Side-chain changes in a minibinder against a DsrE family protein

The target was a DsrE family protein from a Chitinophagaceae bacterium.

Target sequence: MKKLSFLVLVIGSFIFTSNAQTNSAAYETNKAFTGAKAPRKTVHAIYPLDSNDPKVIEKTFRHISNALTDIRLVGKVEIELIGFGSGTEVYLKGSKYEEDLKALLEKGVIISQCNNSLRERKISRDQIYDFVAVVPSANGELIIRQAEGWAVIKQ

Starting binder sequence: SRRSGDYTAAEKEEIDYAARLKLVAALKHIDNVRRSGGSPASVAQLYRQYRQLRSLYRELSDLLNQ

Folding the sequences together gives this model.
Amino acid sequence: MKKLSFLVLVIGSFIFTSNAQTNSAAYETNKAFTGAKAPRKTVHAIYPLDSNDPKVIEKTFRHISNALTDIRLVGKVEIELIGFGSGTEVYLKGSKYEEDLKALLEKGVIISQCNNSLRERKISRDQIYDFVAVVPSANGELIIRQAEGWAVIKQ
Amino acid sequence: SRRSGDYTAAEKEEIDYAARLKLVAALKHIDNVRRSGGSPASVAQLYRQYRQLRSLYRELSDLLNQ
Repeated sequence: MKKLSFLVLVIGSFIFTSNAQTNSAAYETNKAFTGAKAPRKTVHAIYPLDSNDPKVIEKTFRHISNALTDIRLVGKVEIELIGFGSGTEVYLKGSKYEEDLKALLEKGVIISQCNNSLRERKISRDQIYDFVAVVPSANGELIIRQAEGWAVIKQ
Repeated sequence: SRRSGDYTAAEKEEIDYAARLKLVAALKHIDNVRRSGGSPASVAQLYRQYRQLRSLYRELSDLLNQ
């Protein structure tokens, strides 16, 4: 009974203040956040690319480049770009993406292609860029990479 | 030789951060040269140098994490 009376008194005497500083403390705390800290260990991401839409392709390249130049990740991140389905078209000789792909490769990105997609689409190995690695399946690659602790980042 | 025990945690982060700044600067420089019409041979050499620097950074980072 005395505990209830104390709580009623404390609540009833509680004073709310409002002042010229209209920002809540929560807003100021959030505004001060500068992002997650740089990892101490190598971290890994795999980017599935299963679209031939130029907007999706170019966004994927931009987001990989952003990750590679993020001060928290540079030198600490390993990236694989895996093409499958309609994304296979990005790797065809004569696509407009050869120089972009070479730049990613030179930055250390693994450029890989699903062999099942090549077979299903009747594309021979000599029709895709010579520097592209071929893996047995994109689904298998994604499962294995996730089991290894790679982030899977769908665009 | 490995000297990780000679540094405080704050000193290790400072060294790591400075090295990462060099990696970012290298990537930005190479992108600028490529966009400015740098020769394919020059750009390829810059990327080879970047990969060498990245390898050295990873060795440094491994040492700092001992």

All structures and outcomes described here were predicted by computation, and none was tested experimentally.

The first variant introduced L27F into the starting design, which served as the initial baseline. Leu27, in the binder's first helix, lay against target Thr69 and Lys107. Computed binding went down sharply. Phenylalanine kept both neighbors and also reached target Leu68, so the contacts did not explain the loss, although the rigid ring may have been awkward to accommodate.

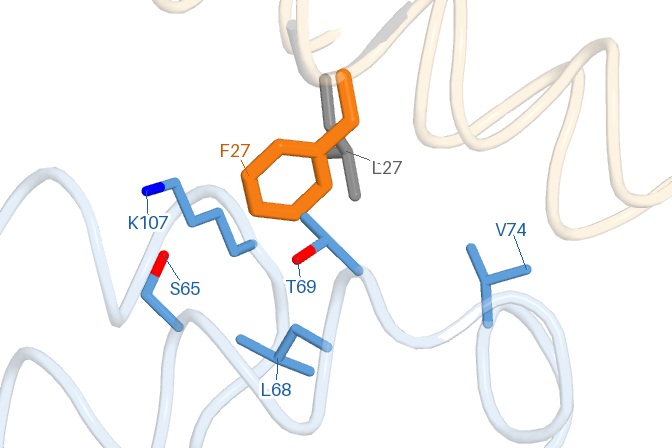
L27F near target Leu68, Thr69 and Lys107, with the old side chain in gray, the new one in orange and target residues in blue. Here and below, any dashes link polar atoms that lie close in one sampled model; the description keeps to bonds found in a majority of the models.

L27H placed histidine at the same site beside target Thr69 and Lys107, and was predicted to weaken binding greatly. Both contacts remained, and binder Arg34 gained a salt bridge to target Asp100, but hydrogen bonds from binder Tyr57 to target Lys76 and from binder Asn65 to target Arg40 disappeared. A polar ring was probably a poor substitute for leucine at a packing site.

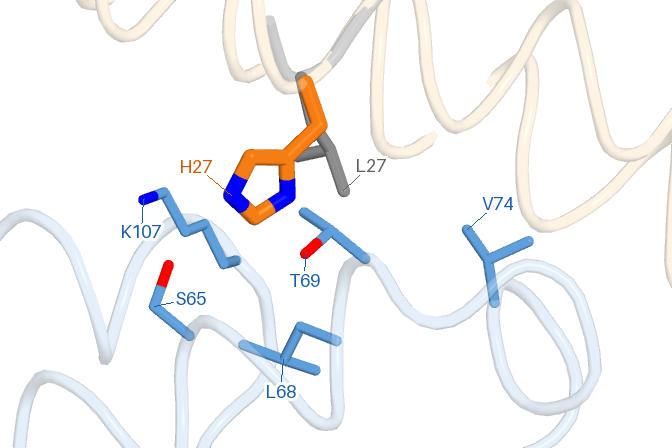
L27H near target Leu68, Thr69 and Lys107.

In the binder's second helix, Y57Q replaced a tyrosine that rested on target Gly75 and Lys76 and hydrogen-bonded to the lysine. The modelled interface deteriorated. Glutamine only grazed Gly75, and binder Asn65 lost a hydrogen bond to target Arg40. The broad aromatic ring presumably covered this target loop in a way that a slimmer amide could not.

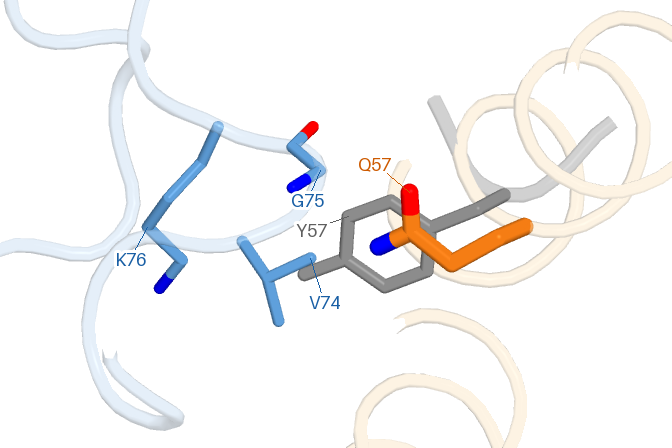
Y57Q beside target Val74, Gly75 and Lys76.

The next variant combined Y17E with L27H. Binder Tyr17 had packed against target Ile71, and Leu27 against target Thr69 and Lys107. Predicted binding was far weaker, and the binder could no longer be placed reliably. A charge beside hydrophobic Ile71 was plausibly costly, but L27H had been damaging alone, so the share due to Y17E was uncertain.

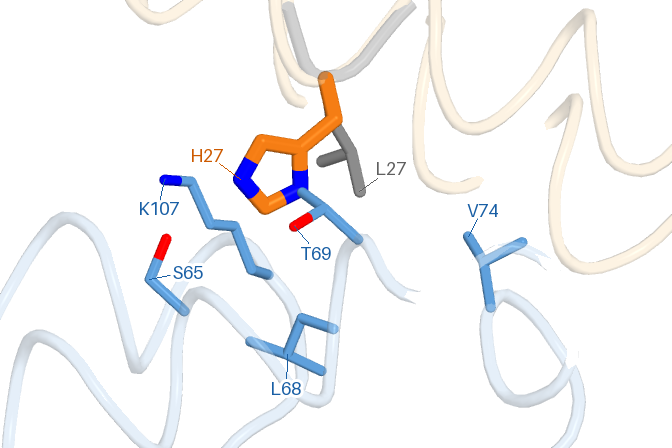
L27H, one of the two changes, near target Thr69 and Lys107.

Y47H and N65D were made together in the second helix. Tyr47 had touched target Ala103, Glu106 and Lys107, while Asn65 lay against target Arg40 and hydrogen-bonded to its side chain and backbone. The modelled interface improved, and this variant became the baseline. His47 kept all three neighbors and added a hydrogen bond to Lys107, and Asp65 formed a salt bridge with Arg40. Binder Arg34 also engaged target Asp100 and Ala103, although binder Tyr57 lost its hydrogen bond to target Lys76. Both new residues seemed suited to their basic partners, but their contributions could not be separated.

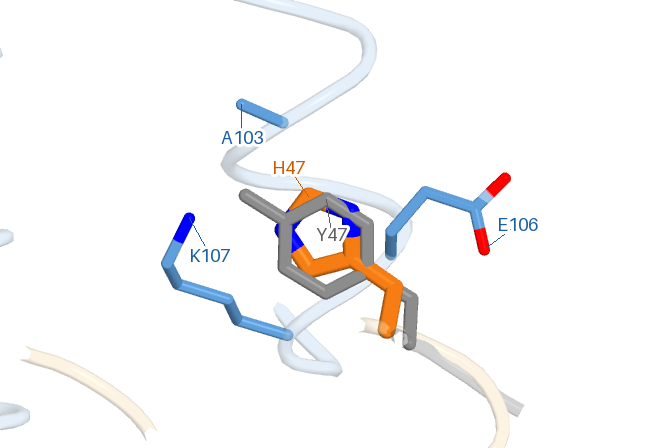
Y47H among target Ala103, Glu106 and Lys107.

L63F changed a leucine near the end of the second helix that had no persistent contact with the target. It was predicted to stabilize the complex substantially and was carried into the baseline. Phe63 made no lasting target contact either, leaving the gain unexplained by the interface. Better packing within the binder was one possibility.

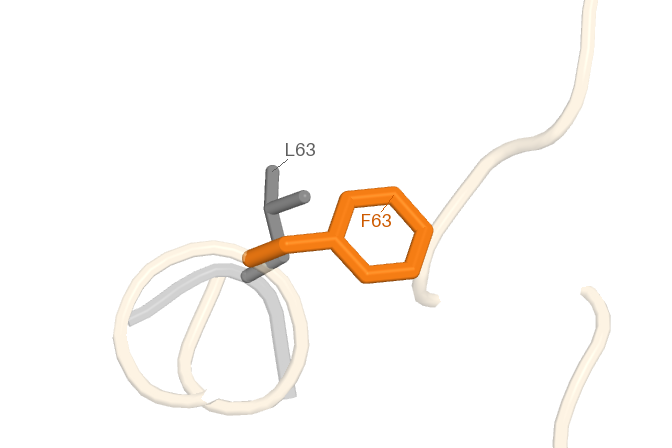
L63F, with no target residue near enough to be drawn.

With Y50W, tryptophan replaced the binder tyrosine that lay on target Lys107. Computed binding went down. Trp50 still touched the lysine and binder Leu27 reached target Leu68, but binder His47 stopped packing against Lys107. The larger ring may have disturbed the arrangement of side chains sharing that lysine.

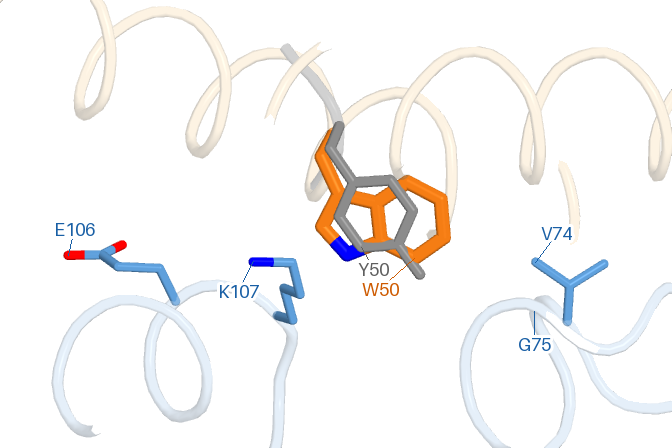
Y50W near target Gly75, Glu106 and Lys107.

R20V and I30E both altered the first helix. Arg20 had hydrogen-bonded to the backbone of target Ile71 and lain across target Val74, whereas Ile30 only brushed target Lys107. The pair was predicted to destabilize the complex severely, and no dependable binding arrangement emerged. Valine lacked arginine's reach and hydrogen-bond donors, and glutamate put charge at a hydrophobic position; either could have been responsible.

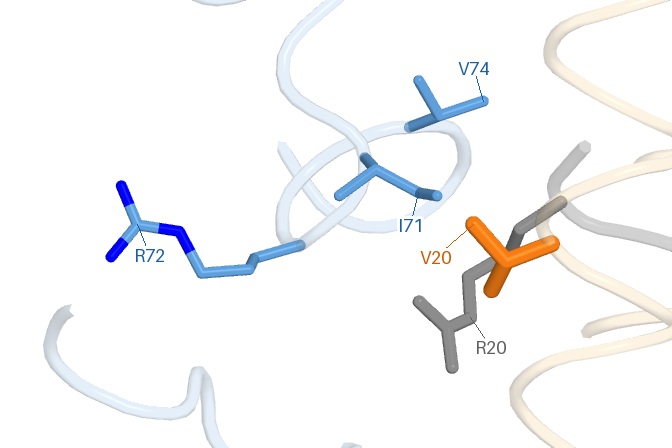
R20V beside target Ile71, Arg72 and Val74.

L27F was then tested on the baseline carrying His47, Phe63 and Asp65, where Leu27 still met target Thr69 and Lys107. Predicted binding was essentially unchanged, and leucine was retained. The ring added contacts with target Ser65 and Leu68, while binder Val24 shifted from target Ile71 to Thr69. The cost of phenylalanine thus appeared to depend on the rest of the binder, and its wider contact brought no benefit in either setting.

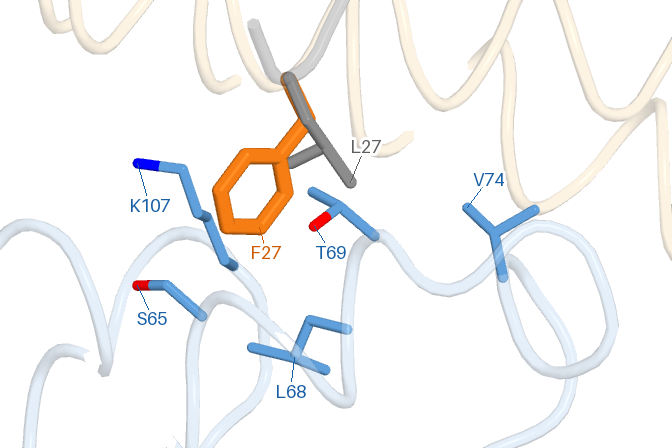
L27F near target Ser65, Leu68, Thr69 and Lys107.

Another variant paired L21F with R34E in the first helix. Leu21 had packed on target Ile71, and Arg34 had formed a salt bridge with target Asp100 while touching Ala103. Predicted binding was weaker. Both replacements made only glancing contact, the Asp100 bridge was gone, and binder Asp31 lost its salt bridge to target Lys107. Reversing a charge opposite an aspartate offered one explanation, and poorer packing on Ile71 another.

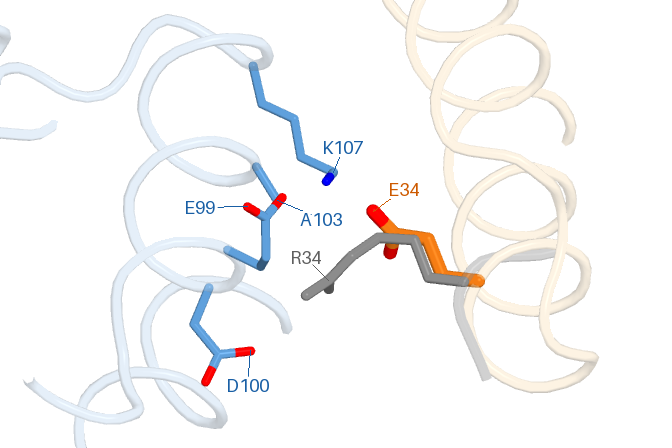
R34E near target Glu99, Asp100, Ala103 and Lys107.

L27P and Y50G changed one residue in each helix. Both originals had packed on target Lys107, and Leu27 also on target Thr69. Computed binding went down steeply, with no reliable placement of the binder. Proline interrupts helical hydrogen bonding and glycine loosens a helix while offering no side chain, so the pair probably compromised both fold and packing.

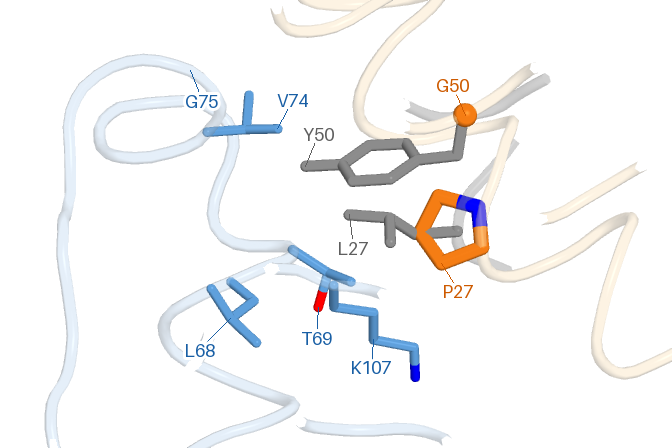
L27P and Y50G near target Thr69, Gly75 and Lys107.

At the end of the second helix, L64E replaced a leucine that only skimmed target Arg40. The change was predicted to weaken binding. Glu64 made no steady target contact, and binder Asp16 lost its salt bridge to Arg40. An extra acid near this arginine did not pair with it and may instead have unsettled the local packing.

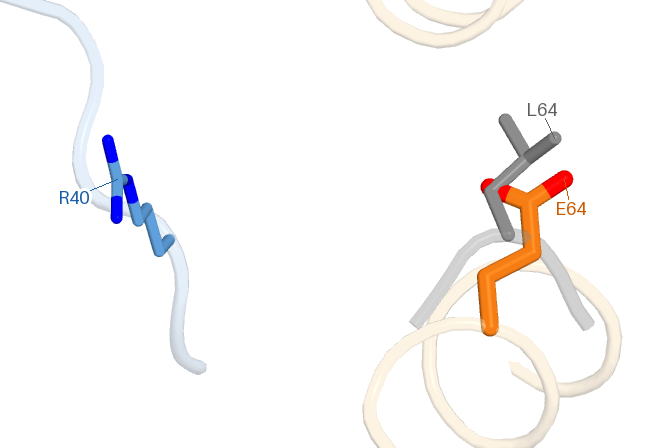
L64E near target Arg40.

H47R replaced the binder histidine that contacted target Ala103, Glu106 and Lys107 and hydrogen-bonded to the last. The modelled interface deteriorated markedly. Arg47 kept Ala103 and Glu106 but lost Lys107, and the salt bridges from binder Asp31 to that lysine and from binder Arg34 to target Asp100 also broke. A long, positive side chain probably clashed electrostatically with Lys107, whereas the uncharged rings of tyrosine and histidine could rest against it.

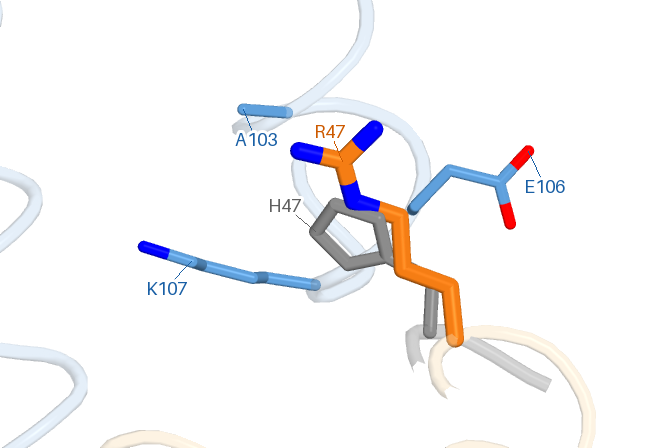
H47R among target Ala103, Glu106 and Lys107.

H29R was combined with D65N. Binder His29 had no regular target partner, while Asp65 held a salt bridge to target Arg40. Computed binding went down. Arg29 remained out of steady contact, Asn65 hydrogen-bonded only to the Arg40 backbone, and binder Asp16 also lost its bridge to that arginine. This was consistent with a preference for an acid at position 65, though H29R might have contributed.

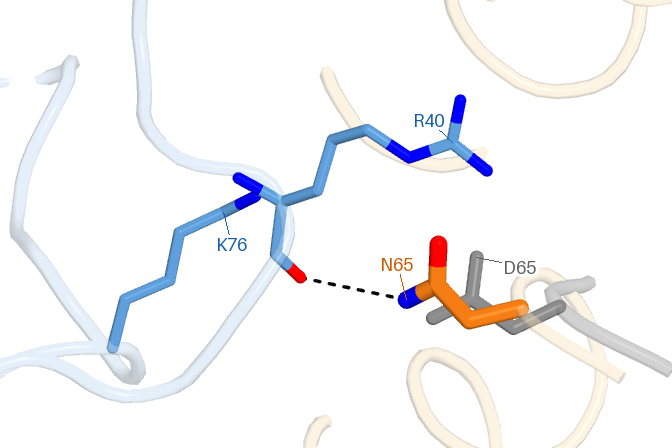
D65N near target Arg40 and Lys76.

R51E reversed the charge of a second-helix arginine that engaged target Glu106 through packing, a salt bridge and a backbone hydrogen bond. Predicted binding was much weaker. Glu51 scarcely reached Glu106, binder His47 lost its hydrogen bond to target Lys107, and binder Tyr50 came off the same lysine. Removing the arginine's interactions and opposing two acids likely loosened this whole patch.

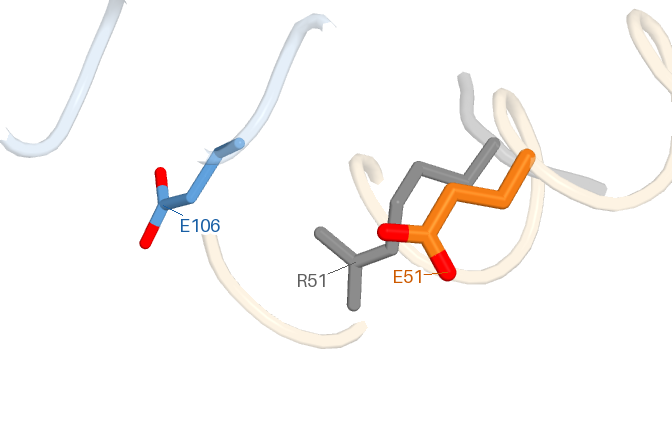
R51E beside target Glu106.

Y50L and S61R followed, both in the second helix. Tyr50 had lain on target Lys107, and Ser61 had hydrogen-bonded to target Arg40 and Lys76. Together they were predicted to destabilize the complex considerably. Leu50 left Lys107 and barely reached target Glu106, while Arg61 bonded to the Arg40 backbone and pressed against Lys76. Binder Asp16 and His47 lost their polar links to target Arg40 and Lys107, respectively. The missing ring and the positive charge between two basic residues were both plausible causes.

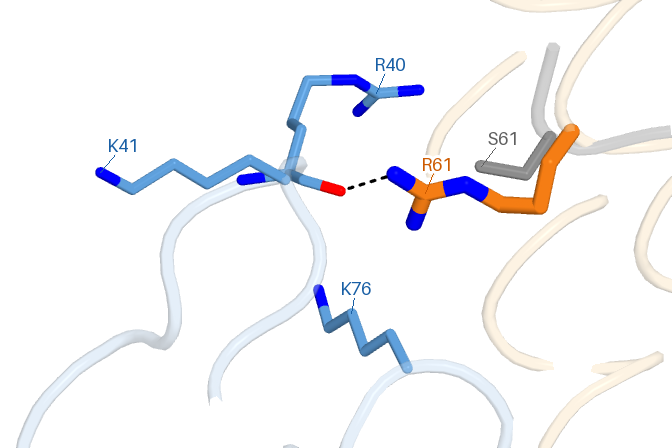
S61R near target Arg40, Lys41 and Lys76.

R20E changed the binder arginine that bonded to the backbone of target Ile71 and packed on Val74. The modelled interface deteriorated. Glu20 kept Val74 and gained a salt bridge to target Lys76, but the backbone bond vanished and binder Tyr57 no longer packed on Lys76. Like valine, glutamate could not donate a side-chain hydrogen bond, and the new charge pair apparently did not compensate.

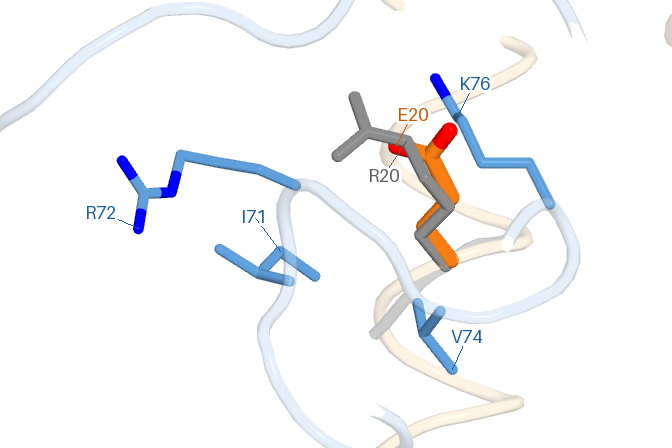
R20E among target Ile71, Val74 and Lys76.

I30L and R51Q replaced, respectively, a binder isoleucine at the fringe of target Lys107 and the arginine paired with target Glu106. Computed binding went down a long way. Leu30 had no steady target contact, and Gln51 kept the backbone hydrogen bond without the salt bridge or packing. Binder Arg34 switched from target Asp100 to Glu106, and binder His47 lost its bond to Lys107. Taken with R51E, this suggested that position 51 needed its positive charge, although an effect of I30L was not excluded.

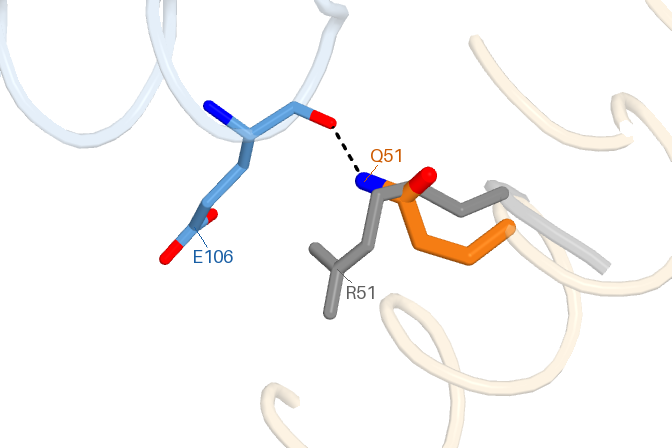
R51Q beside target Glu106.

V24K put lysine in place of the first-helix valine that sat against target Ile71 and Val74. It was predicted to weaken binding. Lys24 stayed on Ile71 and hydrogen-bonded to the backbone of target Thr69, but lost Val74. A compact nonpolar residue probably suited this hydrophobic patch better than a long, charged one.

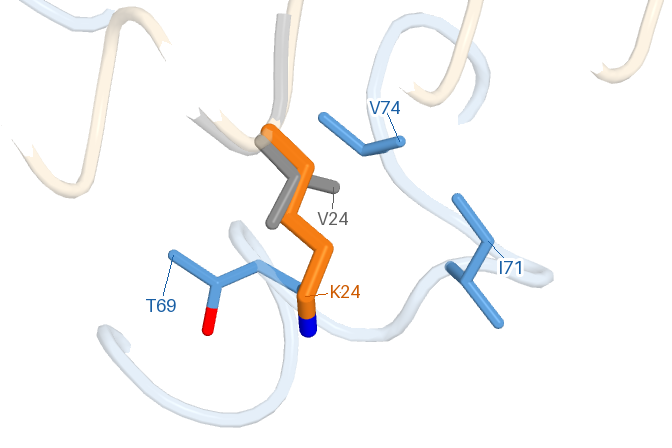
V24K among target Thr69, Ile71 and Val74.

The best design overall carried Y47H, L63F and N65D. Its predicted binding was far stronger than that of the starting design, and its interface was modelled with confidence.

Final binder sequence: SRRSGDYTAAEKEEIDYAARLKLVAALKHIDNVRRSGGSPASVAQLHRQYRQLRSLYRELSDFLDQ

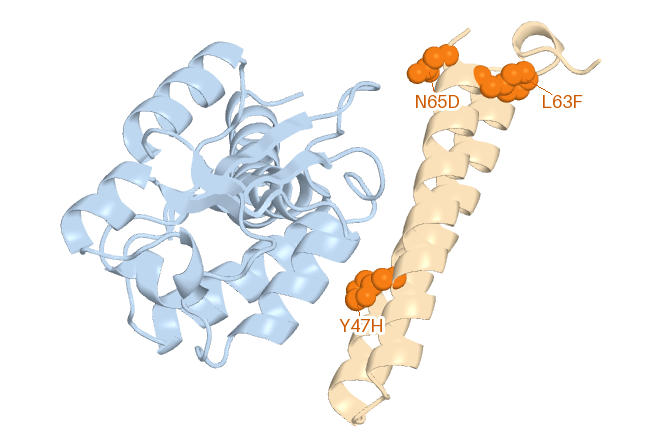
The final complex, with the target in pale blue, the binder in pale orange and side chains that differ from the start as orange spheres.

Overall, the predictions favored nonpolar cover for target Ile71 and Val74, supplied by binder Tyr17, Leu21, Leu23 and Val24, with Arg20 donating a hydrogen bond to the Ile71 backbone. Around target Lys107 they favored leucine at binder position 27 (phenylalanine was tolerated in only one background), histidine at 47 and tyrosine at 50, with Asp31 providing a counter-charge. Binder Tyr57 was preferred to glutamine over target Gly75 and Lys76. Phe63 was strongly favored despite lying outside the interface.

The charged margins of the site called for complementary partners in the models: binder Arg51 for target Glu106 and, on evidence from paired changes, Arg34 for target Asp100, Asp65 for target Arg40 and a small, polar Ser61 between target Arg40 and Lys76. Binder Asp16 and Arg58 formed salt bridges with target Arg40 and Glu78, but were never varied. The predictions argued against charge on the hydrophobic patch, arginine at binder position 47, extra bulk at 50, an acid at 20, 51 or 64, and helix-breaking residues within the binding helices.